The target is a synthetic protein described as a binder of CTLA-4, and the binder set against it is a nanobody, a single antibody domain of 113 residues. Every structure and every outcome described here is computed; nothing has been measured at the bench.

The target's sequence: SGSGNNLEEEVHKLLWELSEIYHHHDHEASHEALRRALEVLKQLLEHNNLEQAVTLVSIAVHVAVRVNDEHVIRELRHFLRRLLKQVKEHNNNKLALLVMSVKMQLDRT

The nanobody's starting sequence: QVQLQESGGGLVQAGGSLRLSCAASGNVDGILLMGWYRQAPGKEREFVAAIFFNGSPNYADSVKGRFTISRDNAKNTVYLQMNSLKPEDTAVYYCASNFTEYWGQGTQVTVSS

The predicted pose of the binder on its target:
Amino acid sequence: SGSGNNLEEEVHKLLWELSEIYHHHDHEASHEALRRALEVLKQLLEHNNLEQAVTLVSIAVHVAVRVNDEHVIRELRHFLRRLLKQVKEHNNNKLALLVMSVKMQLDRT
Amino acid sequence: QVQLQESGGGLVQAGGSLRLSCAASGNVDGILLMGWYRQAPGKEREFVAAIFFNGSPNYADSVKGRFTISRDNAKNTVYLQMNSLKPEDTAVYYCASNFTEYWGQGTQVTVSS
């Protein structure tokens, strides 16, 4: 569907954008990109796109911590708990380990 | 601990190609991202390319269309295929994992004109 195609394209765009921010220390658009990432992450979970959700949340956590966006950090903690539950419901042990790795990285902050 | 071992660097003529390899070992279960950075003499280290565990790649603008990052599913190894090399690609190339938490020792790439 057009909706699914748009979501995949948006994920690729956000992965690129957040990676640019992370690697070049460009903070100017980081808060907007993080808010869009939260919206996309919610949609990924609703559509059960778990691998893409783990991929996007991993870079979002690193950018959010880098720029100390407390609101986004709080939202990402809630998201990771939901993601871990859903990954476990699908018996995907490999993804569960990756989600736990992201959670541990965030919890250190 | 994760250990990263690069290989494949060398001397090549402009327009030529090289393929770099980075093998990860140790506690590899939590690796979310592996990638390449490079540092030319007198310059800051810069991002080149990275690949997420699910195969999604990301490239610096300066290498898009010329470099391709890929991974071997079974060996915890990533590759950087470098085509159409230019003298400005001359640098030490470093493998990194998990958002620069771990680094390899580096491999020299020299592109002569």
């Amino acid at each position: 569907s057009g909706s699914g195609n748009n979501l995949e394209e948006e994920v690729h765009k956000l992965l690129w954008e957040l990676s640019e921010i992370y690697h070049h220390h460009d903070h100017e658009a980081s808060h907007e990109a993080l808010r869009r990432a939260l919206e996309v992450l919610k949609q990924l979970l609703e559509h059960n796109n778990l691998e893409q959700a783990v991929t996007l949340v991993s870079i979002a956590v690193h950018v959010a911590v880098r720029v100390n966006d407390e609101h986004v950090i709080r939202e990402l903690r809630h998201f990771l708990r939901r993601l871990l539950k859903q990954v476990k419901e699908h018996n995907n042990n490999k993804l569960a380990l990756l989600v736990m790795s992201v959670k541990m990285q965030l919890d250190r902050t | 601990q994760v250990q990263l071992q690069e290989s494949g660097g060398g001397l090549v003529q402009a327009g030529g190609s090289l393929r770099l390899s980075c093998a990860a070992s140790g506690n590899v279960d939590g690796i979310l991202l592996m990638g390449w950075y490079r540092q030319a003499p007198g310059k800051e280290r810069e991002f080149v390319a990275a690949i997420f565990f699910n195969g999604s790649p990301n490239y610096a603008d300066s290498v898009k269309g010329r470099f391709t990052i890929s991974r071997d599913n079974a060996k915890n190894t990533v590759y950087l295929q470098m085509n159409s090399l230019k003298p400005e690609d001359t640098a030490v190339y470093y493998c990194a994992s998990n958002f620069t938490e771990y680094w390899g020792q580096g491999t020299q790439v020299t592109v002569s004109s």

Residues are numbered sequentially along each chain as shown, not by an antibody scheme. The target's site is a helical surface. Leu15, Leu95, Leu98, Ile59 and Val54 offer nonpolar area, while Ser58, Thr55, His23, His62, Gln105, Glu51 and Arg108 add polar or charged groups. In the starting model, binder Phe52 and Phe53, both in CDR2, and Phe99 in CDR3 supply most of the aromatic surface. Binder Leu32 in CDR1 packs against target Ser58, Leu98 and Val102. From the framework, binder Tyr37 hydrogen-bonds to target His23, and binder Phe47 packs on the same histidine.

The first round makes three changes to the binder: isoleucine 31 to leucine, phenylalanine 52 to aspartate and phenylalanine 99 to glycine. The result ranks far lower than the parent sequence, which stays in place. Before the changes, Phe52 lies on target Leu15, Thr55 and Ile59, and Phe99 covers Tyr22, Ser58, Ile59 and His62. Ile31 has only marginal contact with Leu98. The variant's modelled placement is not reliable enough to read new contacts from. Losing two aromatic side chains at once probably matters, but the round cannot separate the three changes.

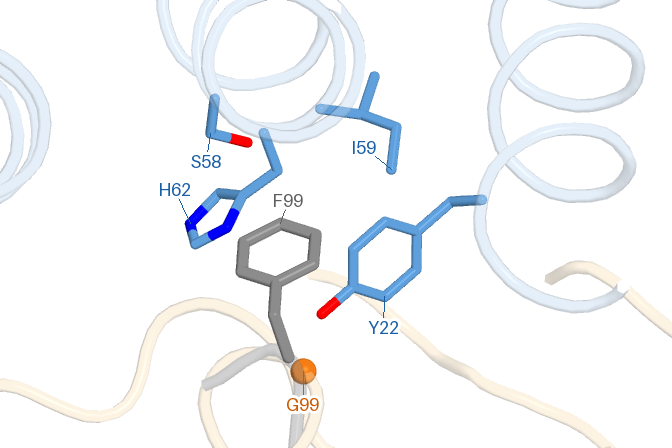
Phenylalanine 99 to glycine, laid onto the earlier design's pose, with the old side chain gray, the new residue orange and target Tyr22, Ser58, Ile59 and His62 blue. Here and below, any dashes link polar atoms that lie close in one sampled model; the description keeps to bonds found in a majority of the models.

The next round makes one change, phenylalanine 52 to glutamine, in CDR2. Predicted binding is greatly reduced, and the parent sequence is kept. The phenylalanine packs on target Leu15, Thr55 and Ile59; with glutamine, the model no longer settles on a dependable arrangement. A likely reason is that glutamine has no aromatic ring to cover this patch.

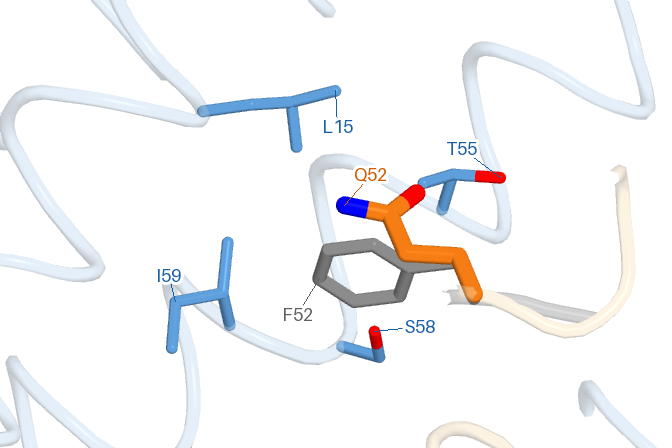
Phenylalanine 52 to glutamine, laid onto the earlier design's pose, near target Leu15, Thr55, Ser58 and Ile59.

Now asparagine 58 to leucine, also in CDR2. This change comes out far ahead in the prediction and becomes part of the parent sequence. The asparagine makes only slight contact with target Leu15, Trp16 and Ser19, whereas the leucine packs against Leu15 and Ser19. Binder Phe52 gives up its contact with Ile59 in the process. The gain probably reflects a nonpolar side chain meeting nonpolar Leu15.

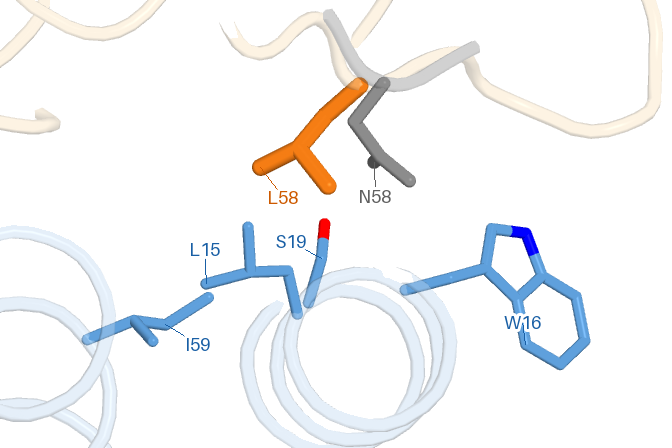
Asparagine 58 to leucine, with target Leu15, Trp16, Ser19 and Ile59.

Leucine 32 to valine follows, in CDR1. The variant scores above the parent sequence and replaces it. Leu32 touches target Ser58, Leu98 and Val102; the smaller valine keeps only Leu98. Elsewhere, binder Asn98 now packs on Gln105, while binder Asn54 loses its hydrogen bond to Thr55. With fewer direct contacts at position 32, the contact list does not really explain the predicted improvement.

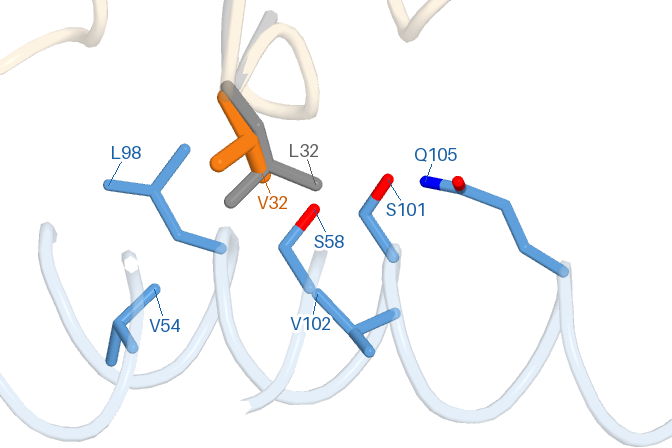
Leucine 32 to valine, with target Val54, Ser58, Leu98, Ser101, Val102 and Gln105.

Another round combines leucine 33 to arginine in CDR1, asparagine 54 to glutamate in CDR2 and threonine 100 to glycine in CDR3. Together they are predicted to boost binding, and all three are carried forward. Leu33 has no steady target contact, and Arg33 only grazes His23. Asn54 sits loosely beside Glu51 and Thr55; Glu54 packs on both and hydrogen-bonds to Thr55, even though Glu51 carries the same charge. Thr100's slight contact with Tyr22 disappears. Binder Glu101 gains packing on Gln105, while Phe53 loses Thr55 and Leu58 loses Ser19. The new hydrogen bond may help, but the credit cannot be divided among the changes.

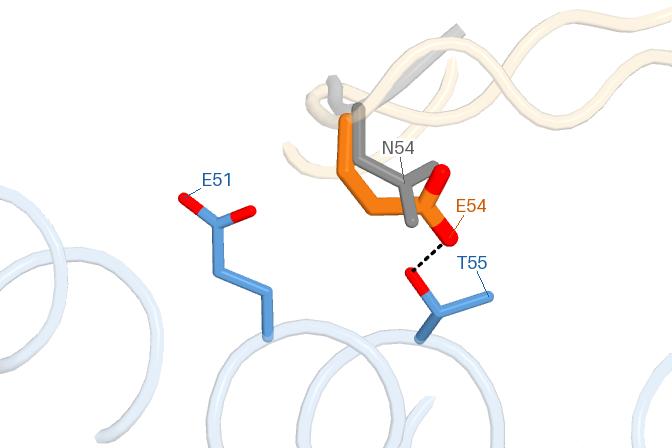
Asparagine 54 to glutamate, with target Glu51 and Thr55.

Here glycine 30 becomes histidine in CDR1, while glutamate 54 becomes isoleucine and serine 56 becomes asparagine in CDR2. The trio scores far below the parent sequence and is dropped. Gly30's backbone hydrogen bond to target Ser101 gives way to side-chain packing. Ile54 still packs on Glu51 and Thr55, and adds Gln52, but cannot keep the side-chain hydrogen bond to Thr55. Asn56 gains a hydrogen bond to His12 and packs on Leu15. Further off, binder Phe53, Asn98 and Phe99 each lose a contact. The lost hydrogen bonds may contribute, though no single change can be blamed.

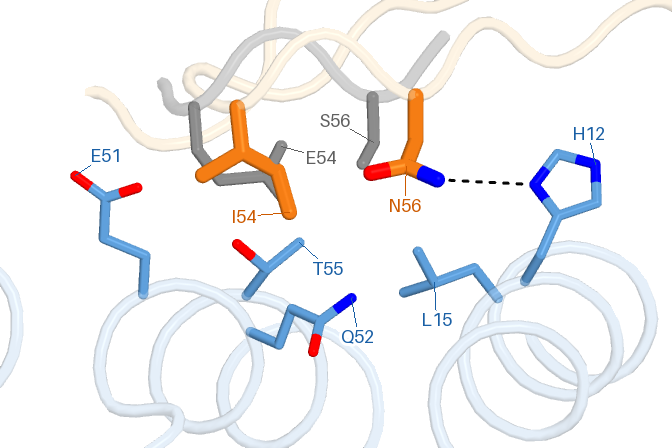
Glutamate 54 to isoleucine and serine 56 to asparagine, with target His12, Leu15, Glu51, Gln52 and Thr55.

Aspartate 29 to serine, in CDR1, is tested alone. Predicted binding is essentially unchanged, and the parent sequence stays. Both side chains pack on target Leu97, so the contact survives the loss of a negative charge. That charge seems to do little here.

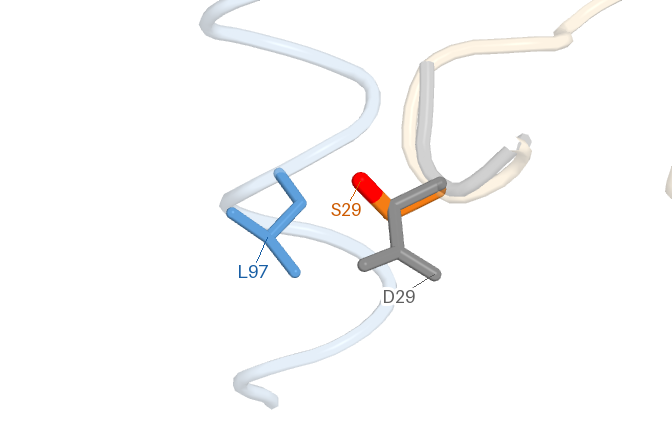
Aspartate 29 to serine, with target Leu97.

Phenylalanine 53 to isoleucine is a single change in CDR2. It ranks far lower, so the phenylalanine remains. Phe53 packs on target Glu51, Val54, Leu95 and Leu98; isoleucine manages only light contact with Thr55 and Leu98. The backbone hydrogen bond from binder Gly30 to Ser101 also goes, as do contacts made by Asn98 and Phe99. Isoleucine is nonpolar too, so the smaller size and missing ring are the likelier problem.

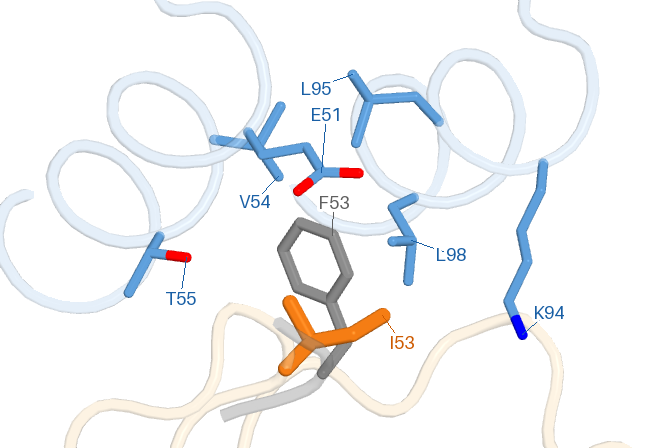
Phenylalanine 53 to isoleucine, with target Glu51, Val54, Thr55, Lys94, Leu95 and Leu98.

This round changes phenylalanine 53 to proline in CDR2, and phenylalanine 99 to leucine and glutamate 101 to isoleucine in CDR3. The combination falls far behind in the prediction, and the parent sequence is retained. Its Phe53 and Phe99 cover much of the site's nonpolar area, while Glu101 packs on target Gln105 and forms a salt bridge with Arg108. The variant's pose is too uncertain to show what replaces them. Isoleucine cannot form that salt bridge, and two aromatic rings are gone, but the individual effects remain mixed.

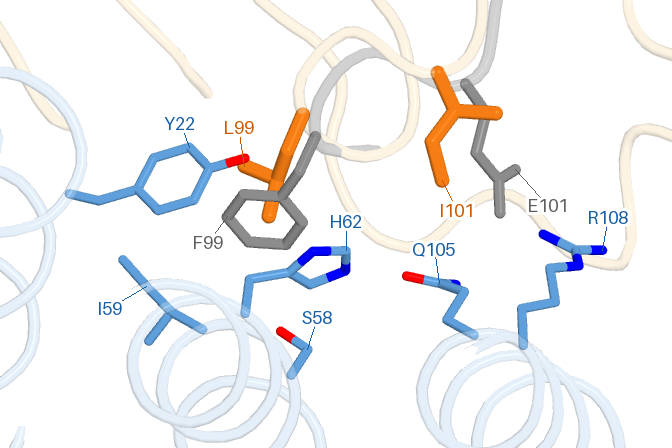
Phenylalanine 99 to leucine and glutamate 101 to isoleucine, laid onto the earlier design's pose, with target Tyr22, Ser58, Ile59, His62, Gln105 and Arg108.

Position 58 in CDR2 returns with leucine 58 to threonine. The variant scores level with the parent sequence and is not carried forward. Leu58 packs on target Leu15 and Trp16; Thr58 holds Leu15 and exchanges Trp16 for Ser19. Binder Arg33 gains a hydrogen bond to His23 and Phe52 regains Ile59, while Glu101 loses its packing on Gln105. Threonine is partly nonpolar, which may be enough beside Leu15.

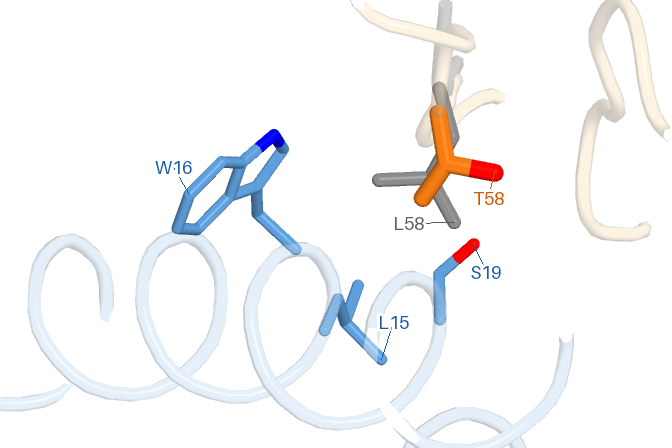
Leucine 58 to threonine, with target Leu15, Trp16 and Ser19.

Valine 32 to tryptophan and arginine 33 to serine, both in CDR1, are joined by glutamate 101 to asparagine in CDR3. The set is predicted to diminish binding, and the parent sequence holds. Trp32 reaches target Ser58, Ile59, His62 and Leu98, where Val32 packs on Leu98 alone. Ser33 has no steady contact in place of Arg33's slight touch on His23. Asn101 loses the salt bridge to Arg108 and its firm packing on Gln105. Hydrogen bonds from Gly30 and Glu54 vanish as well, although Asn98's backbone gains one to His62. Losing the charge pair is a plausible cost, but the three effects are not separated.

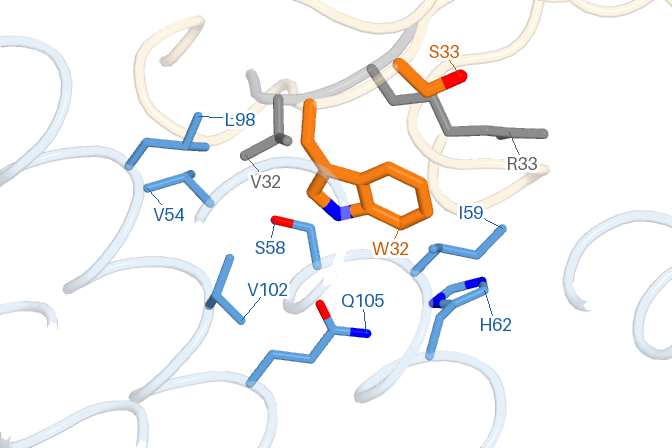
Valine 32 to tryptophan and arginine 33 to serine, with target Val54, Ser58, Ile59, His62, Leu98, Val102 and Gln105.

Tyrosine 59 to asparagine, at the end of CDR2, is next. Predicted binding is about the same, and the tyrosine stays. Either residue makes only a glancing contact with target Trp16, so this position probably contributes little.

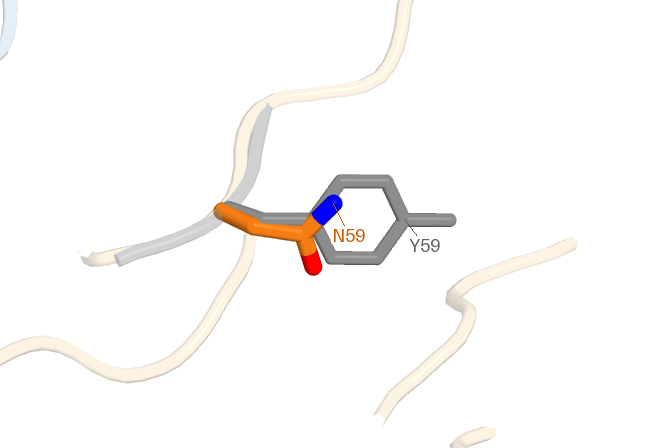
Tyrosine 59 to asparagine, with no target residue close enough to be drawn.

Glutamate 54 to aspartate in CDR2 is combined with asparagine 98 to serine and phenylalanine 99 to tyrosine in CDR3. The variant ranks far lower and is set aside. Asp54 keeps the hydrogen bond to target Thr55 but loses packing on Glu51. Ser98 loses Asn98's contact with Gln105. Tyr99 preserves all of Phe99's packing and adds side-chain hydrogen bonds to Ser58 and the backbone of Ile59. Binder Val32 loses Leu98, and Glu101 trades packing on Gln105 for a hydrogen bond. These contacts do not clearly account for so large a drop, and the responsible change is unresolved.

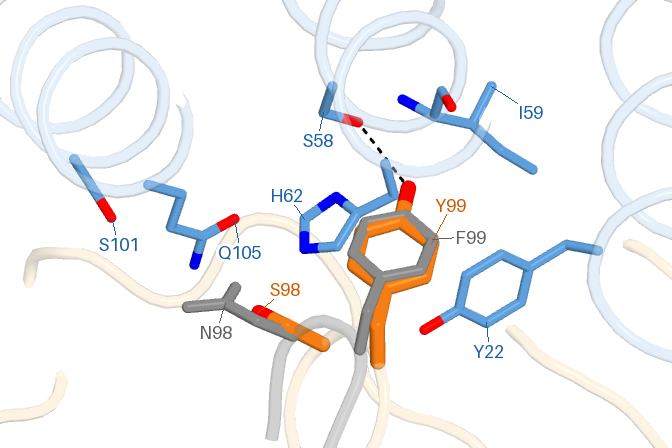
Phenylalanine 99 to tyrosine and asparagine 98 to serine, with target Tyr22, Ser58, Ile59, His62, Ser101 and Gln105.

Phenylalanine 52 to leucine tests another nonpolar side chain in CDR2. It comes out far behind in the prediction, leaving the parent sequence in place. Phe52 packs on target Leu15 and Thr55, but the leucine variant yields no pose firm enough to interpret. Since leucine is nonpolar as well, the missing aromatic ring is the likelier reason.

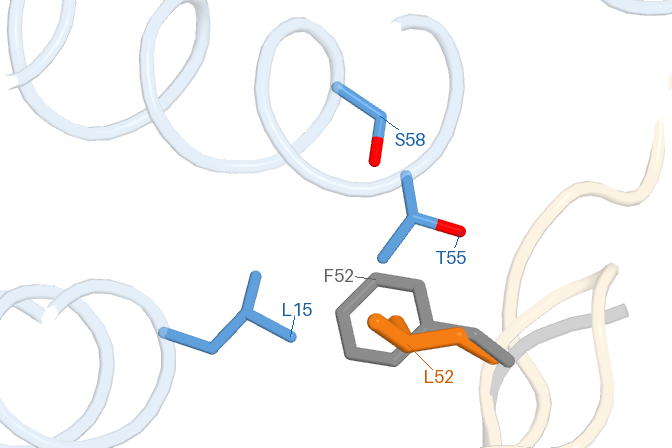
Phenylalanine 52 to leucine, laid onto the earlier design's pose, with target Leu15, Thr55 and Ser58.

In CDR3, phenylalanine 99 to asparagine is tried by itself. Predicted binding is sharply reduced, and the phenylalanine is kept. Phe99 packs on target Tyr22, Ser58, Ile59 and His62; Asn99 keeps only His62, to which it also hydrogen-bonds. Binder Asn98 and Glu101 both lose their packing on Gln105. One hydrogen bond probably cannot replace the broad nonpolar contact.

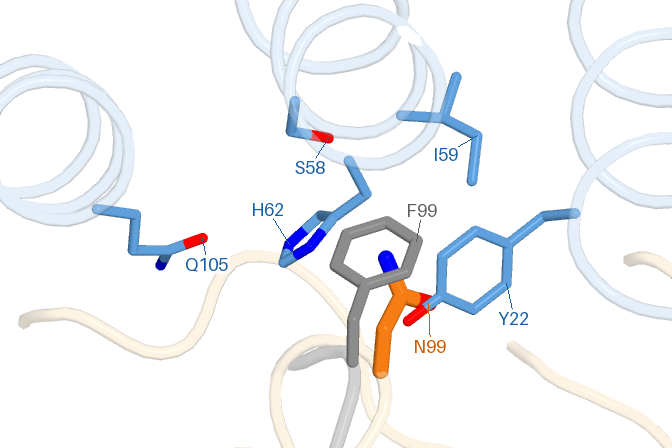
Phenylalanine 99 to asparagine, with target Tyr22, Ser58, Ile59, His62 and Gln105.

Leucine 58 to aspartate puts a negative charge into CDR2. The variant scores far below the parent sequence, which is unchanged. Leu58 packs on target Leu15 and Trp16, while the aspartate variant has no well-defined placement. A charged group is probably a poor partner for that nonpolar surface.

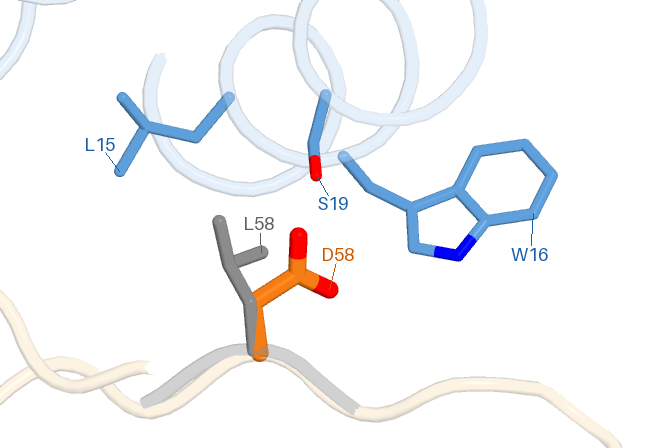
Leucine 58 to aspartate, laid onto the earlier design's pose, with target Leu15, Trp16 and Ser19.

The overall best is therefore the parent sequence reached with the arginine 33, glutamate 54 and glycine 100 round, which also carries valine 32 and leucine 58. It ranks far higher than the starting sequence in the prediction.

The best design's sequence: QVQLQESGGGLVQAGGSLRLSCAASGNVDGIVRMGWYRQAPGKEREFVAAIFFEGSPLYADSVKGRFTISRDNAKNTVYLQMNSLKPEDTAVYYCASNFGEYWGQGTQVTVSS

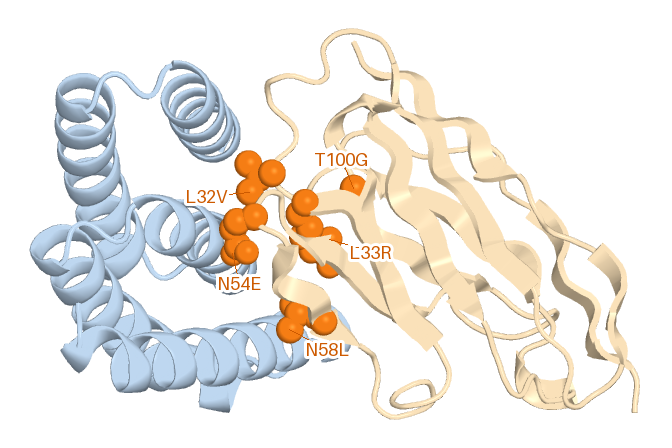
The whole final complex, with the target pale blue, the binder pale orange and the side chains that differ from the start shown as orange spheres.

What the predictions favor for this target is an aromatic core on the binder with selected polar contacts around it. Positions 52 and 53 call for phenylalanine: leucine or glutamine at 52, and isoleucine at 53, are each strongly unfavorable alone. Position 99 also favors phenylalanine over asparagine; glycine, leucine and tyrosine appear there only in losing combinations, so their own effects remain open. Position 58 suits leucine or threonine against target Leu15, while asparagine is weaker and aspartate is best avoided. Valine is favored over leucine at 32, for reasons the contacts leave unclear; tryptophan there is untested alone. Glutamate at 54 can hydrogen-bond to target Thr55, and glutamate at 101 can pair with Arg108. Both look worth keeping, though neither is isolated by a single change. Positions 29 and 59 tolerate the substitutions tried, serine and asparagine respectively, and offer room to vary. Tyr37 and Phe47 meet target His23 but are never changed, so their importance is still a guess.